# Mutating an antibody Fv against an Xre/MbcA/ParS-like antitoxin domain

The starting design was an antibody Fv modelled against an antitoxin Xre/MbcA/ParS-like toxin-binding domain-containing protein from Oceanospirillales. All structures were predicted, and the effect of each mutation was computed rather than measured.

Target: MTEEPFITKQILAEAVGYFGSEETALKWFRTPLLALGGESPGEYCATHYRGDKKIMELLNRLKHGLTA

Starting design: VH: QVQLQQSGAELVKPGASVKLSCTPSGFTYSDYYVQWVKQRPEQGLEWIGRIDMDDGTTKYDPKFQGKATITADTSSNTAYLQLSSLTSEDTAVYYCASWEYNLPLRTLSMYWGQGTTVTVSS VL: DIEMTQSPSSLGVSVGEKVTMSCKSSQNGPKAKYLSLLLAWYQQKPGQSPKLLIYWGSTRASGVPDRFTGTGSGTDFTLTISSVKAEDLAVYYCQQMSSKQYTFGAGTKLELK

Here is the predicted structure of the unmutated complex.
């Protein structure tokens, strides 16, 4: 069960895949990030036009950083 | 090499408006934020506001709502600060600052412009 | 609505001395636990633009000497310079970059005596 009403199942699944658990993924969605101007990923999704797309791109950058 | 280039000094009359620019170069990522900061002579830093360069959303300190307007041109990666109805209290140096977060290295780099001096004089 | 209180407003020191300055946020409630993730320290030398020293409350920016240390948690943060050099003459600012608004402290001026 997600605690962030603007998190799609797709984005949550992607975050779980990267972080290894739903608990860690949901914690990340609640955590303010300077990369998002001080907003959390959940807050960003709720307050920005196509915010879900930007959060998916951020998760993709996390994956690619593991290969560097 | 990342640089923030700000527009040149302005000498303006009370009641006028001015529009300042801030153009980054050398960024490796397009997702960043630009904040604008005011510093009166021999005074501290005051946050004016910031803009998300990806979608143009803005936040302002309440003291500057109605005074300042922050915009962006995403095609040129340029941020702007417009100040309206200028008074002597608007005489200051105006800085832009931006940061870039490198997710793989978990590091943050921050860049400041050189500052633009605005002098409001009758 | 967020205030950042820095102390002292100015501080006179000799080269080689250890200095400590404080930054306290008025942020309350459940978001206070995240404040260190949004807290930065800046150095501004006379006639220059500010320069990032510390981000995330305690992480030194690239190129910043290890004599600069940020500590703190919750709403209380400290910047320490372990052995002051003449080049450290500056005003030091903290800033909280929260989702609603960013807020600078009033600054601590470091003077050599």
């Amino acid at each position: 069960m997600t605690e962030e009403p603007f998190i799609t199942k797709q984005i949550l699944a992607e975050a779980v895949g990267y972080f290894g658990s739903e608990e860690t993924a949901l914690k990340w969605f609640r955590t303010p990030l300077l990369a998002l101007g001080g907003e959390s990923p959940g807050e960003y999704c709720a307050t920005h036009y196509r915010g879900d797309k930007k959060i998916m791109e951020l998760l993709n950058r996390l994956k690619h950083g593991l290969t560097a | 090499q990342v640089q923030l280039q700000q527009s040149g000094a302005e000498l303006v009359k009370p009641g006028a408006s001015v529009k300042l620019s801030c153009t980054p170069s050398g960024f490796t990522y397009s997702d960043y934020y630009v904040q604008w900061v005011k510093q009166r002579p021999e005074q501290g830093l005051e946050w004016i506001g910031r803009i998300d360069m990806d979608d143009g959303t803005t936040k302002y300190d309440p003291k500057f709502q109605g005074k300042a307007t922050i915009t962006a041109d995403t095609s040129s990666n340029t941020a702007y600060l417009q100040l309206s109805s200028l008074t002597s209290e608007d005489t200051a140096v105006y800085y832009c600052a931006s940061w870039e977060y490198n997710l793989p290295l978990r590091t943050l780099s921050m860049y400041w412009g050189q500052g633009t001096t605005v002098t409001v004089s009758s | 609505d967020i205030e950042m209180t820095q102390s002292p407003s100015s501080l006179g020191v000799s080269v080689g001395e250890k200095v400590t300055m404080s930054c306290k946020s008025s942020q309350n409630g459940p978001k206070a636990k995240y404040l260190s993730l949004l807290l930065a320290w800046y150095q501004q030398k006379p006639g220059q633009s500010p320069k990032l020293l510390i981000y995330w409350g305690s992480t030194r920016a690239s190129g910043v000497p290890d004599r600069f240390t940020g500590t703190g948690s919750g709403t209380d943060f400290t910047l320490t310079i372990s052995s002051v050099k003449a080049e450290d003459l500056a005003v030091y600012y903290c800033q909280q970059m929260s989702s609603k608004q960013y807020t600078f402290g009033a600054g601590t001026k470091l003077e050599l005596k």

Binder residues carry the prefix H: (heavy chain) or L: (light chain), and target residues have none. Numbering is sequential along each chain.

The Fv sat over the target's Pro32–Glu39 loop and neighbouring helices. H:Leu108, L:Leu38 and L:Met97 surrounded Leu34, while H:Trp99, H:Tyr33 and L:Tyr102 hydrogen-bonded to the loop's backbone. H:Leu103 and H:Pro104 lay along the helix spanning Leu58 to Gly65. Salt bridges joined H:Arg50 to Glu39, H:Asp52 to Lys54 and H:Asp31 to Arg61.

Each round mutated the best design so far, called the parent.

## Round 1

With leucine in place of L:Ser99, predicted binding was far weaker than the parent's. This CDR-L3 serine had rested against Glu39 and hydrogen-bonded to Glu43, whereas the variant could not be placed reliably on the target. Leucine has no hydroxyl, and its hydrocarbon bulk probably suited these acidic neighbours poorly.

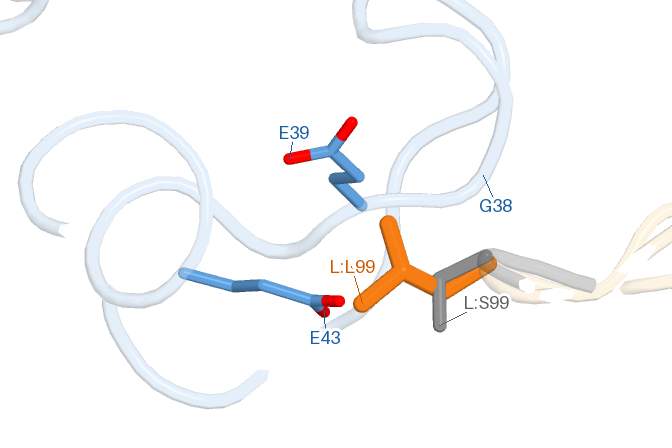
Leucine in place of L:Ser99 near Glu39 and Glu43, with the old side chain gray, the new one orange and target residues blue. The close-ups each come from a single predicted structure, whose polar contacts are dashed; the text follows the consensus of the predictions, so the two can differ.

## Round 2

Computationally, the binder carrying isoleucine in place of L:Leu37 bound less well than the parent. The CDR-L1 leucine had only grazed Thr31, Pro32 and Leu34, yet the variant's position became uncertain. Such light contacts do not explain the loss, although branching nearer the backbone may have disturbed the CDR's shape.

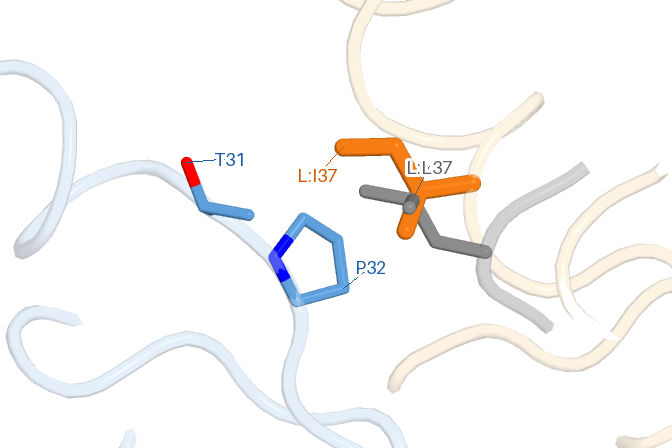
Isoleucine in place of L:Leu37, with Thr31 and Pro32.

## Round 3

Given proline in place of H:Asp55, the binder was expected to bind far worse. The aspartate had hydrogen-bonded to His48 from CDR-H2, and no dependable complex emerged without it. Proline cannot make that bond and also restricts the backbone, so either effect could have contributed.

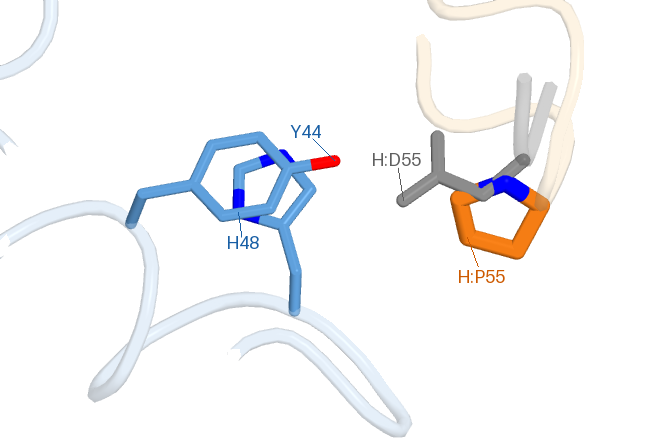
Proline in place of H:Asp55, with Tyr44 and His48.

## Round 4

The modelled interaction of the variant with asparagine in place of H:Leu108 lost much of the parent's strength. This CDR-H3 leucine had formed part of the nonpolar enclosure around Leu34, and the variant had no well-defined binding position. A polar amide was probably a poor partner for Leu34, whose side chain offers no hydrogen bonds.

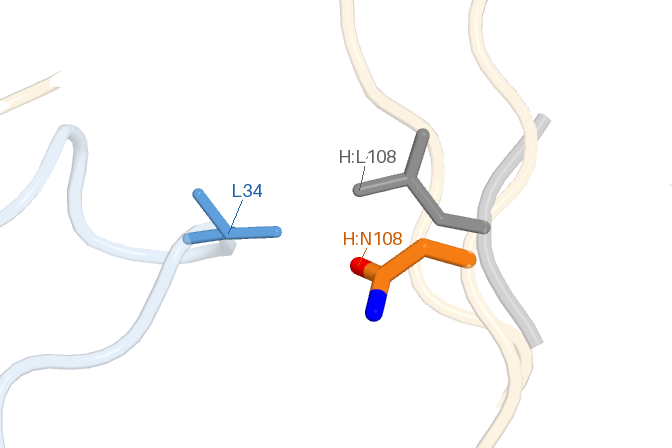
Asparagine in place of H:Leu108, with Leu34.

## Round 5

Following the introduction of phenylalanine in place of H:Tyr33 and alanine in place of H:Thr57, the binder was predicted to bind more strongly. In CDR-H1, phenylalanine kept the ring's contact with Leu36 and Gly37 but gave up the hydrogen bond to the Leu36 backbone. In CDR-H2, alanine only brushed His48, against which threonine had rested.

Both hydroxyls thus appeared dispensable, but the contacts did not explain the gain, and neither mutation was tested alone. This variant became the parent.

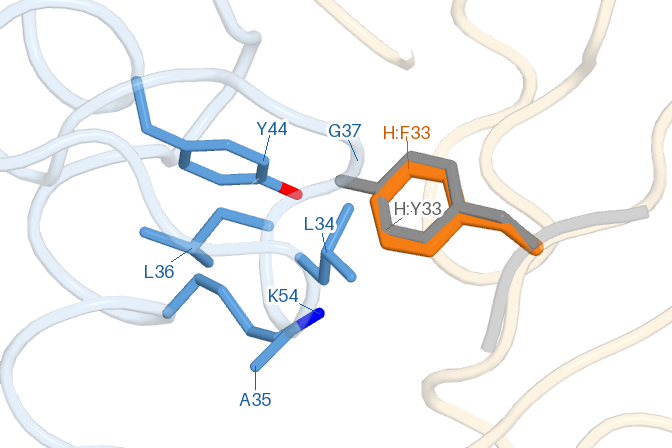
Phenylalanine in place of H:Tyr33, with Leu34 to Gly37, Tyr44 and Lys54.

## Round 6

With lysine in place of L:Leu37 and threonine in place of L:Met97, computed binding fell far below the parent's. The leucine had lightly touched the target loop, and the CDR-L3 methionine had pressed against Leu34. The variant could not be positioned with confidence. Adding a charge and a shorter, polar side chain may have spoiled the nonpolar surroundings of Leu34, though the two effects could not be separated.

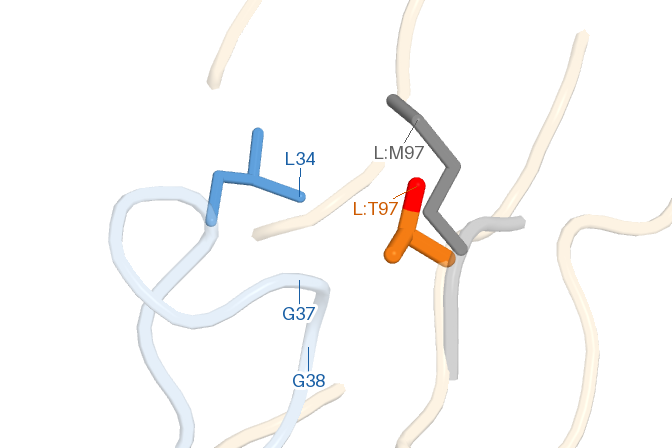
Threonine in place of L:Met97, with Leu34, Gly37 and Gly38.

## Round 7

The binder carrying alanine in place of H:Phe33, isoleucine in place of H:Leu108 and proline in place of L:Ser98 compared very unfavorably with the parent in the prediction. The original residues had respectively covered Leu36 and Gly37, met Leu34, and skimmed Gly37 and Gly38. No reliable arrangement remained. Losing the ring, reshaping a partner of Leu34 and stiffening CDR-L3 were all plausible causes.

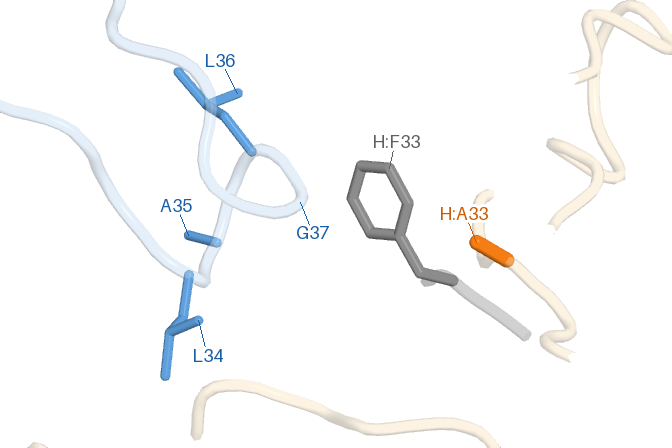
Alanine in place of H:Phe33, with Leu34 to Gly37.

## Round 8

Given glycine in place of H:Arg50 and proline in place of H:Leu108, the binder was predicted to bind much worse. Glycine removed the side chain that paired with Glu39, while proline replaced a leucine in contact with Leu34. The model found no convincing complex, and either change might have been responsible.

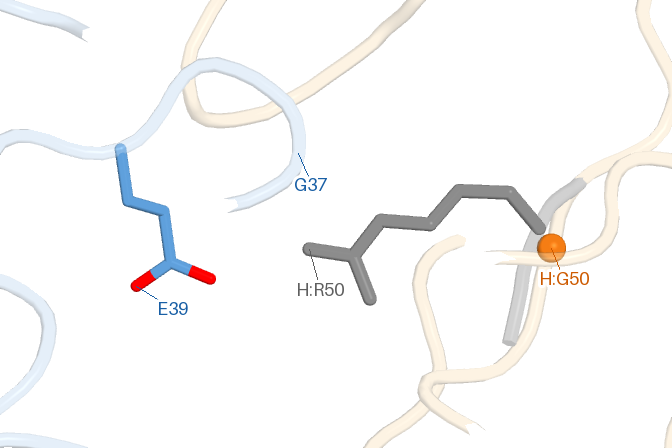
Glycine in place of H:Arg50, with Gly37 and Glu39.

## Round 9

The predicted interaction of the variant with glutamate in place of H:Tyr101 gained strength over the parent. The CDR-H3 tyrosine had lain against Ala35, which glutamate touched only lightly. Elsewhere, H:Asp31 gained a backbone hydrogen bond to Lys54 but came near the like-charged Glu57, and H:Asp54 lost a salt bridge to Lys54.

These mixed changes gave no simple explanation, although a flexible polar side chain may have fitted beside the loop better than a ring. The mutation was carried forward.

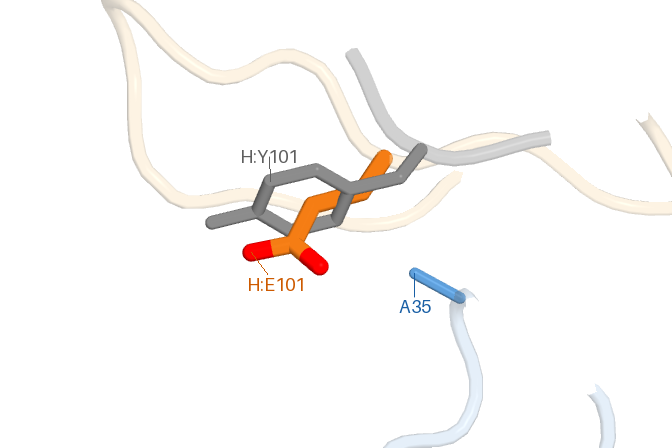
Glutamate in place of H:Tyr101, with Ala35.

## Round 10

Following the introduction of phenylalanine in place of both L:Leu37 and L:Leu38, and aspartate in place of L:Ser99, the binder was expected to bind far more weakly. The leucines had bordered Pro32 and Leu34, and the serine had bonded to Glu43. The variant's placement was unresolved. The rings may have crowded the target loop, and aspartate may have been repelled by Glu39 and Glu43.

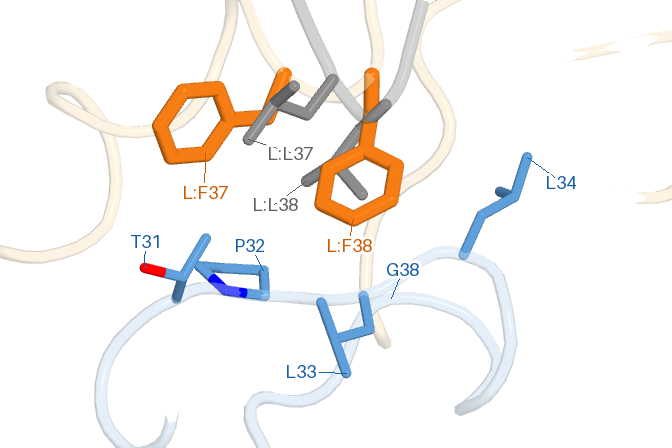
Phenylalanine in place of L:Leu37 and L:Leu38, with Thr31 to Leu34 and Gly38.

## Round 11

With valine in place of H:Pro104 and asparagine in place of L:Tyr34, predicted binding was about the same as the parent's. Valine kept the CDR-H3 contact with Gly65 but lost Thr67, while asparagine kept the CDR-L1 contact with Pro32 but lost Thr31. Those outlying contacts apparently mattered little, and the parent was retained.

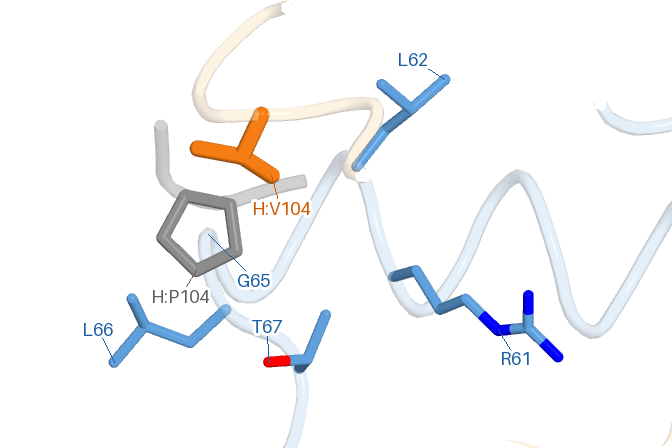
Valine in place of H:Pro104, with Arg61, Leu62 and Gly65 to Thr67.

## Round 12

Computationally, the binder carrying valine in place of H:Leu103 and isoleucine in place of H:Pro104 bound comparably to the parent. The shorter valine still reached Arg61 but not Leu62, and isoleucine met Gly65 but not Thr67. H:Asp31 also lost its backbone bond to Lys54. This part of CDR-H3 seemed tolerant of different aliphatic shapes, but neither mutation was kept.

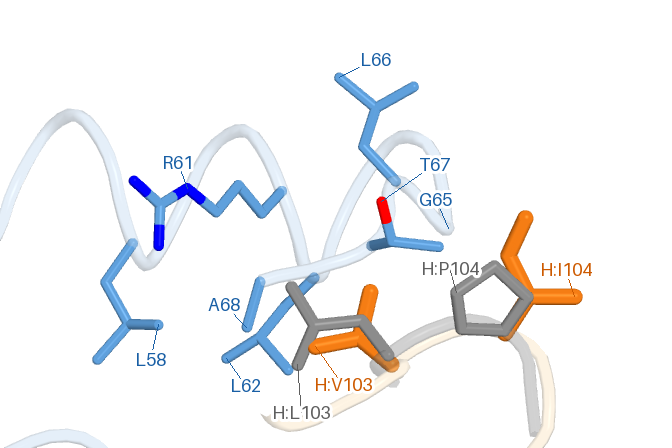
Valine in place of H:Leu103 and isoleucine in place of H:Pro104, with Leu58, Arg61, Leu62 and Gly65 to Ala68.

## Round 13

Given only valine in place of H:Pro104, the binder was expected to bind about as before. Valine extended proline's contacts with Gly65 and Thr67 to Arg61, Leu62 and Leu66, and H:Glu101 gained a hydrogen bond to the Leu34 backbone. However, H:Asp31 lost its backbone bond to Lys54, and H:Asp55 no longer rested against His48. Gains and losses may have cancelled, and the parent was unchanged.

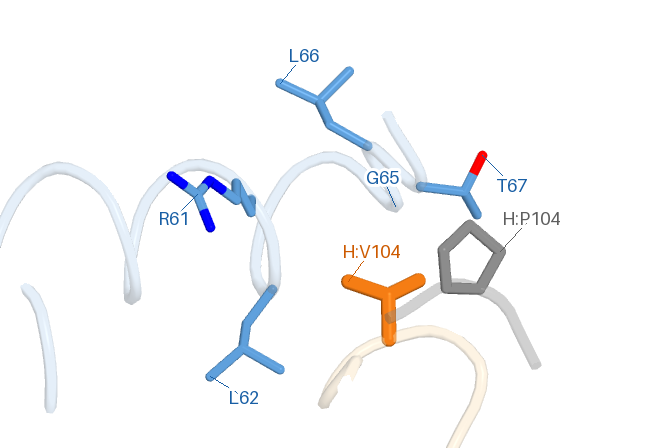
Valine in place of H:Pro104, with Arg61, Leu62 and Gly65 to Thr67.

## Round 14

The modelled interaction of the variant with aspartate in place of H:Ser30, valine in place of H:Pro104 and glutamate in place of L:Lys31 was stronger than the parent's. Valine touched Leu62 and Gly65, where proline had touched Gly65 and Thr67. The other positions, in CDR-H1 and CDR-L1, made no consistent target contact before or after.

Because valine alone had been neutral, the gain probably involved one or both acidic residues, perhaps through charge or loop shape. Direct contacts did not account for it. All three mutations entered the parent.

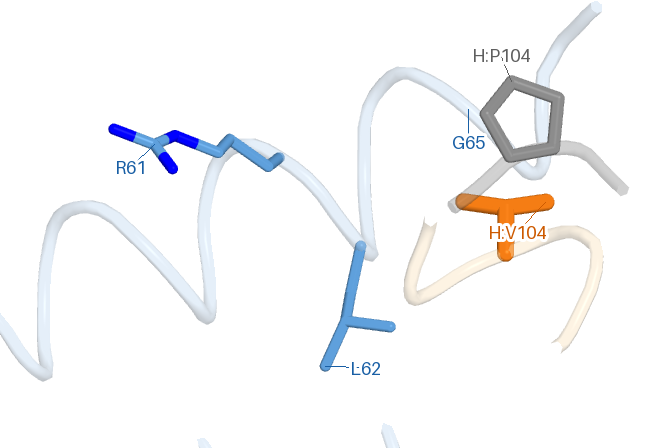
Valine in place of H:Pro104, with Arg61, Leu62 and Gly65.

## Round 15

Following the introduction of serine in place of H:Tyr29, the binder was predicted to bind more weakly. The CDR-H1 tyrosine had leaned against Arg61, whereas serine made no lasting contact. H:Asp31 lost its backbone bond to Lys54, though it also moved clear of Glu57, and H:Val104 lost Leu62. Aromatic rings pair well with arginine, and this one may have steadied the binder along the helix.

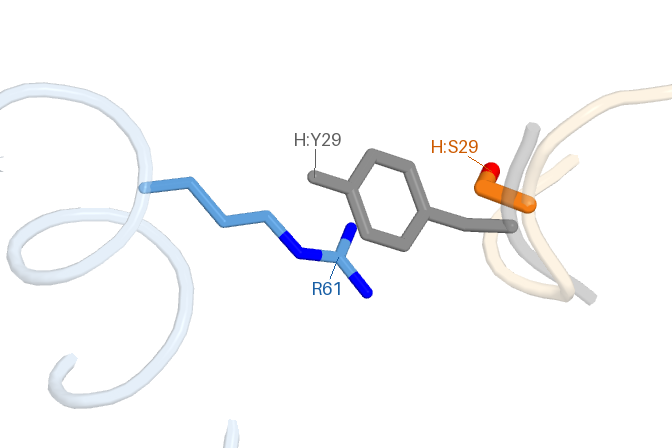
Serine in place of H:Tyr29, with Arg61.

## Round 16

With isoleucine in place of H:Glu101, computed binding was weaker than the parent's. In this parent, glutamate had touched Ala35 and hydrogen-bonded to its backbone. Isoleucine contacted Leu34 and Ala35 but could not supply that bond. Although H:Leu103 gained Arg61, H:Trp99 no longer pressed on Leu34, H:Val104 lost Leu62, and H:Asp31 lost its backbone bond to Lys54. Together with round 9, this suggested that a flexible acidic side chain suited the position better than hydrophobic bulk.

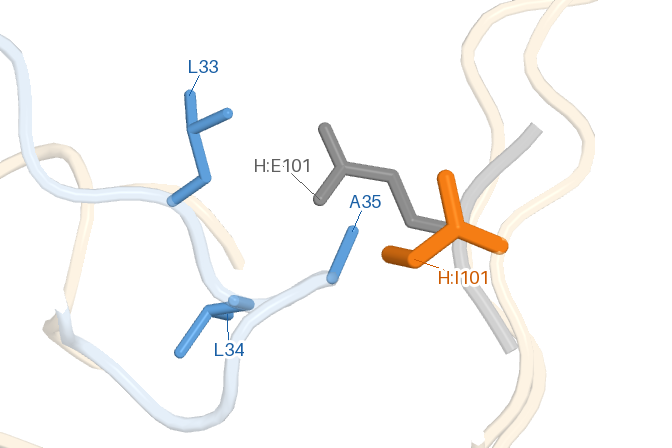
Isoleucine in place of H:Glu101, with Leu33, Leu34 and Ala35.

## The final design

The round 14 variant was the best overall, with a confidently modelled interface and far stronger predicted binding than the start. Its new residues were H:Asp30, H:Phe33, H:Ala57, H:Glu101, H:Val104 and L:Glu31.

Final design: VH: QVQLQQSGAELVKPGASVKLSCTPSGFTYDDYFVQWVKQRPEQGLEWIGRIDMDDGATKYDPKFQGKATITADTSSNTAYLQLSSLTSEDTAVYYCASWEENLVLRTLSMYWGQGTTVTVSS VL: DIEMTQSPSSLGVSVGEKVTMSCKSSQNGPEAKYLSLLLAWYQQKPGQSPKLLIYWGSTRASGVPDRFTGTGSGTDFTLTISSVKAEDLAVYYCQQMSSKQYTFGAGTKLELK

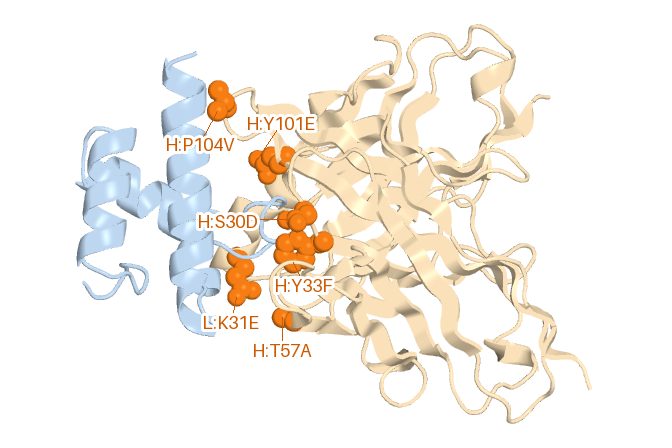
The final complex, with the target pale blue, the binder pale orange and side chains differing from the start as orange spheres.

## What the predictions favored against this target

The predictions favored a nonpolar enclosure for Leu34, formed by H:Leu108, H:Trp99, L:Leu38 and L:Met97, with H:Phe33 covering Leu36 and Gly37. H:Trp99, H:Glu101 and L:Tyr102 added hydrogen bonds to the loop's backbone.

Around this centre, the favored design had a small hydroxyl at L:Ser99 for Glu43, an aspartate at H:Asp55 for His48 and an aromatic ring at H:Tyr29 for Arg61. It also paired H:Arg50 with Glu39, and H:Asp31 with Lys54 and Arg61, although neither residue was tested alone. H:Leu103 and H:Val104 occupied positions that tolerated different aliphatic side chains.

Single mutations argued against a polar residue replacing H:Leu108, hydrophobic bulk replacing L:Ser99 or H:Glu101, proline replacing H:Asp55 and a small residue replacing H:Tyr29. The predictions also favored leaving L:Leu37 intact, since even isoleucine weakened modelled binding there.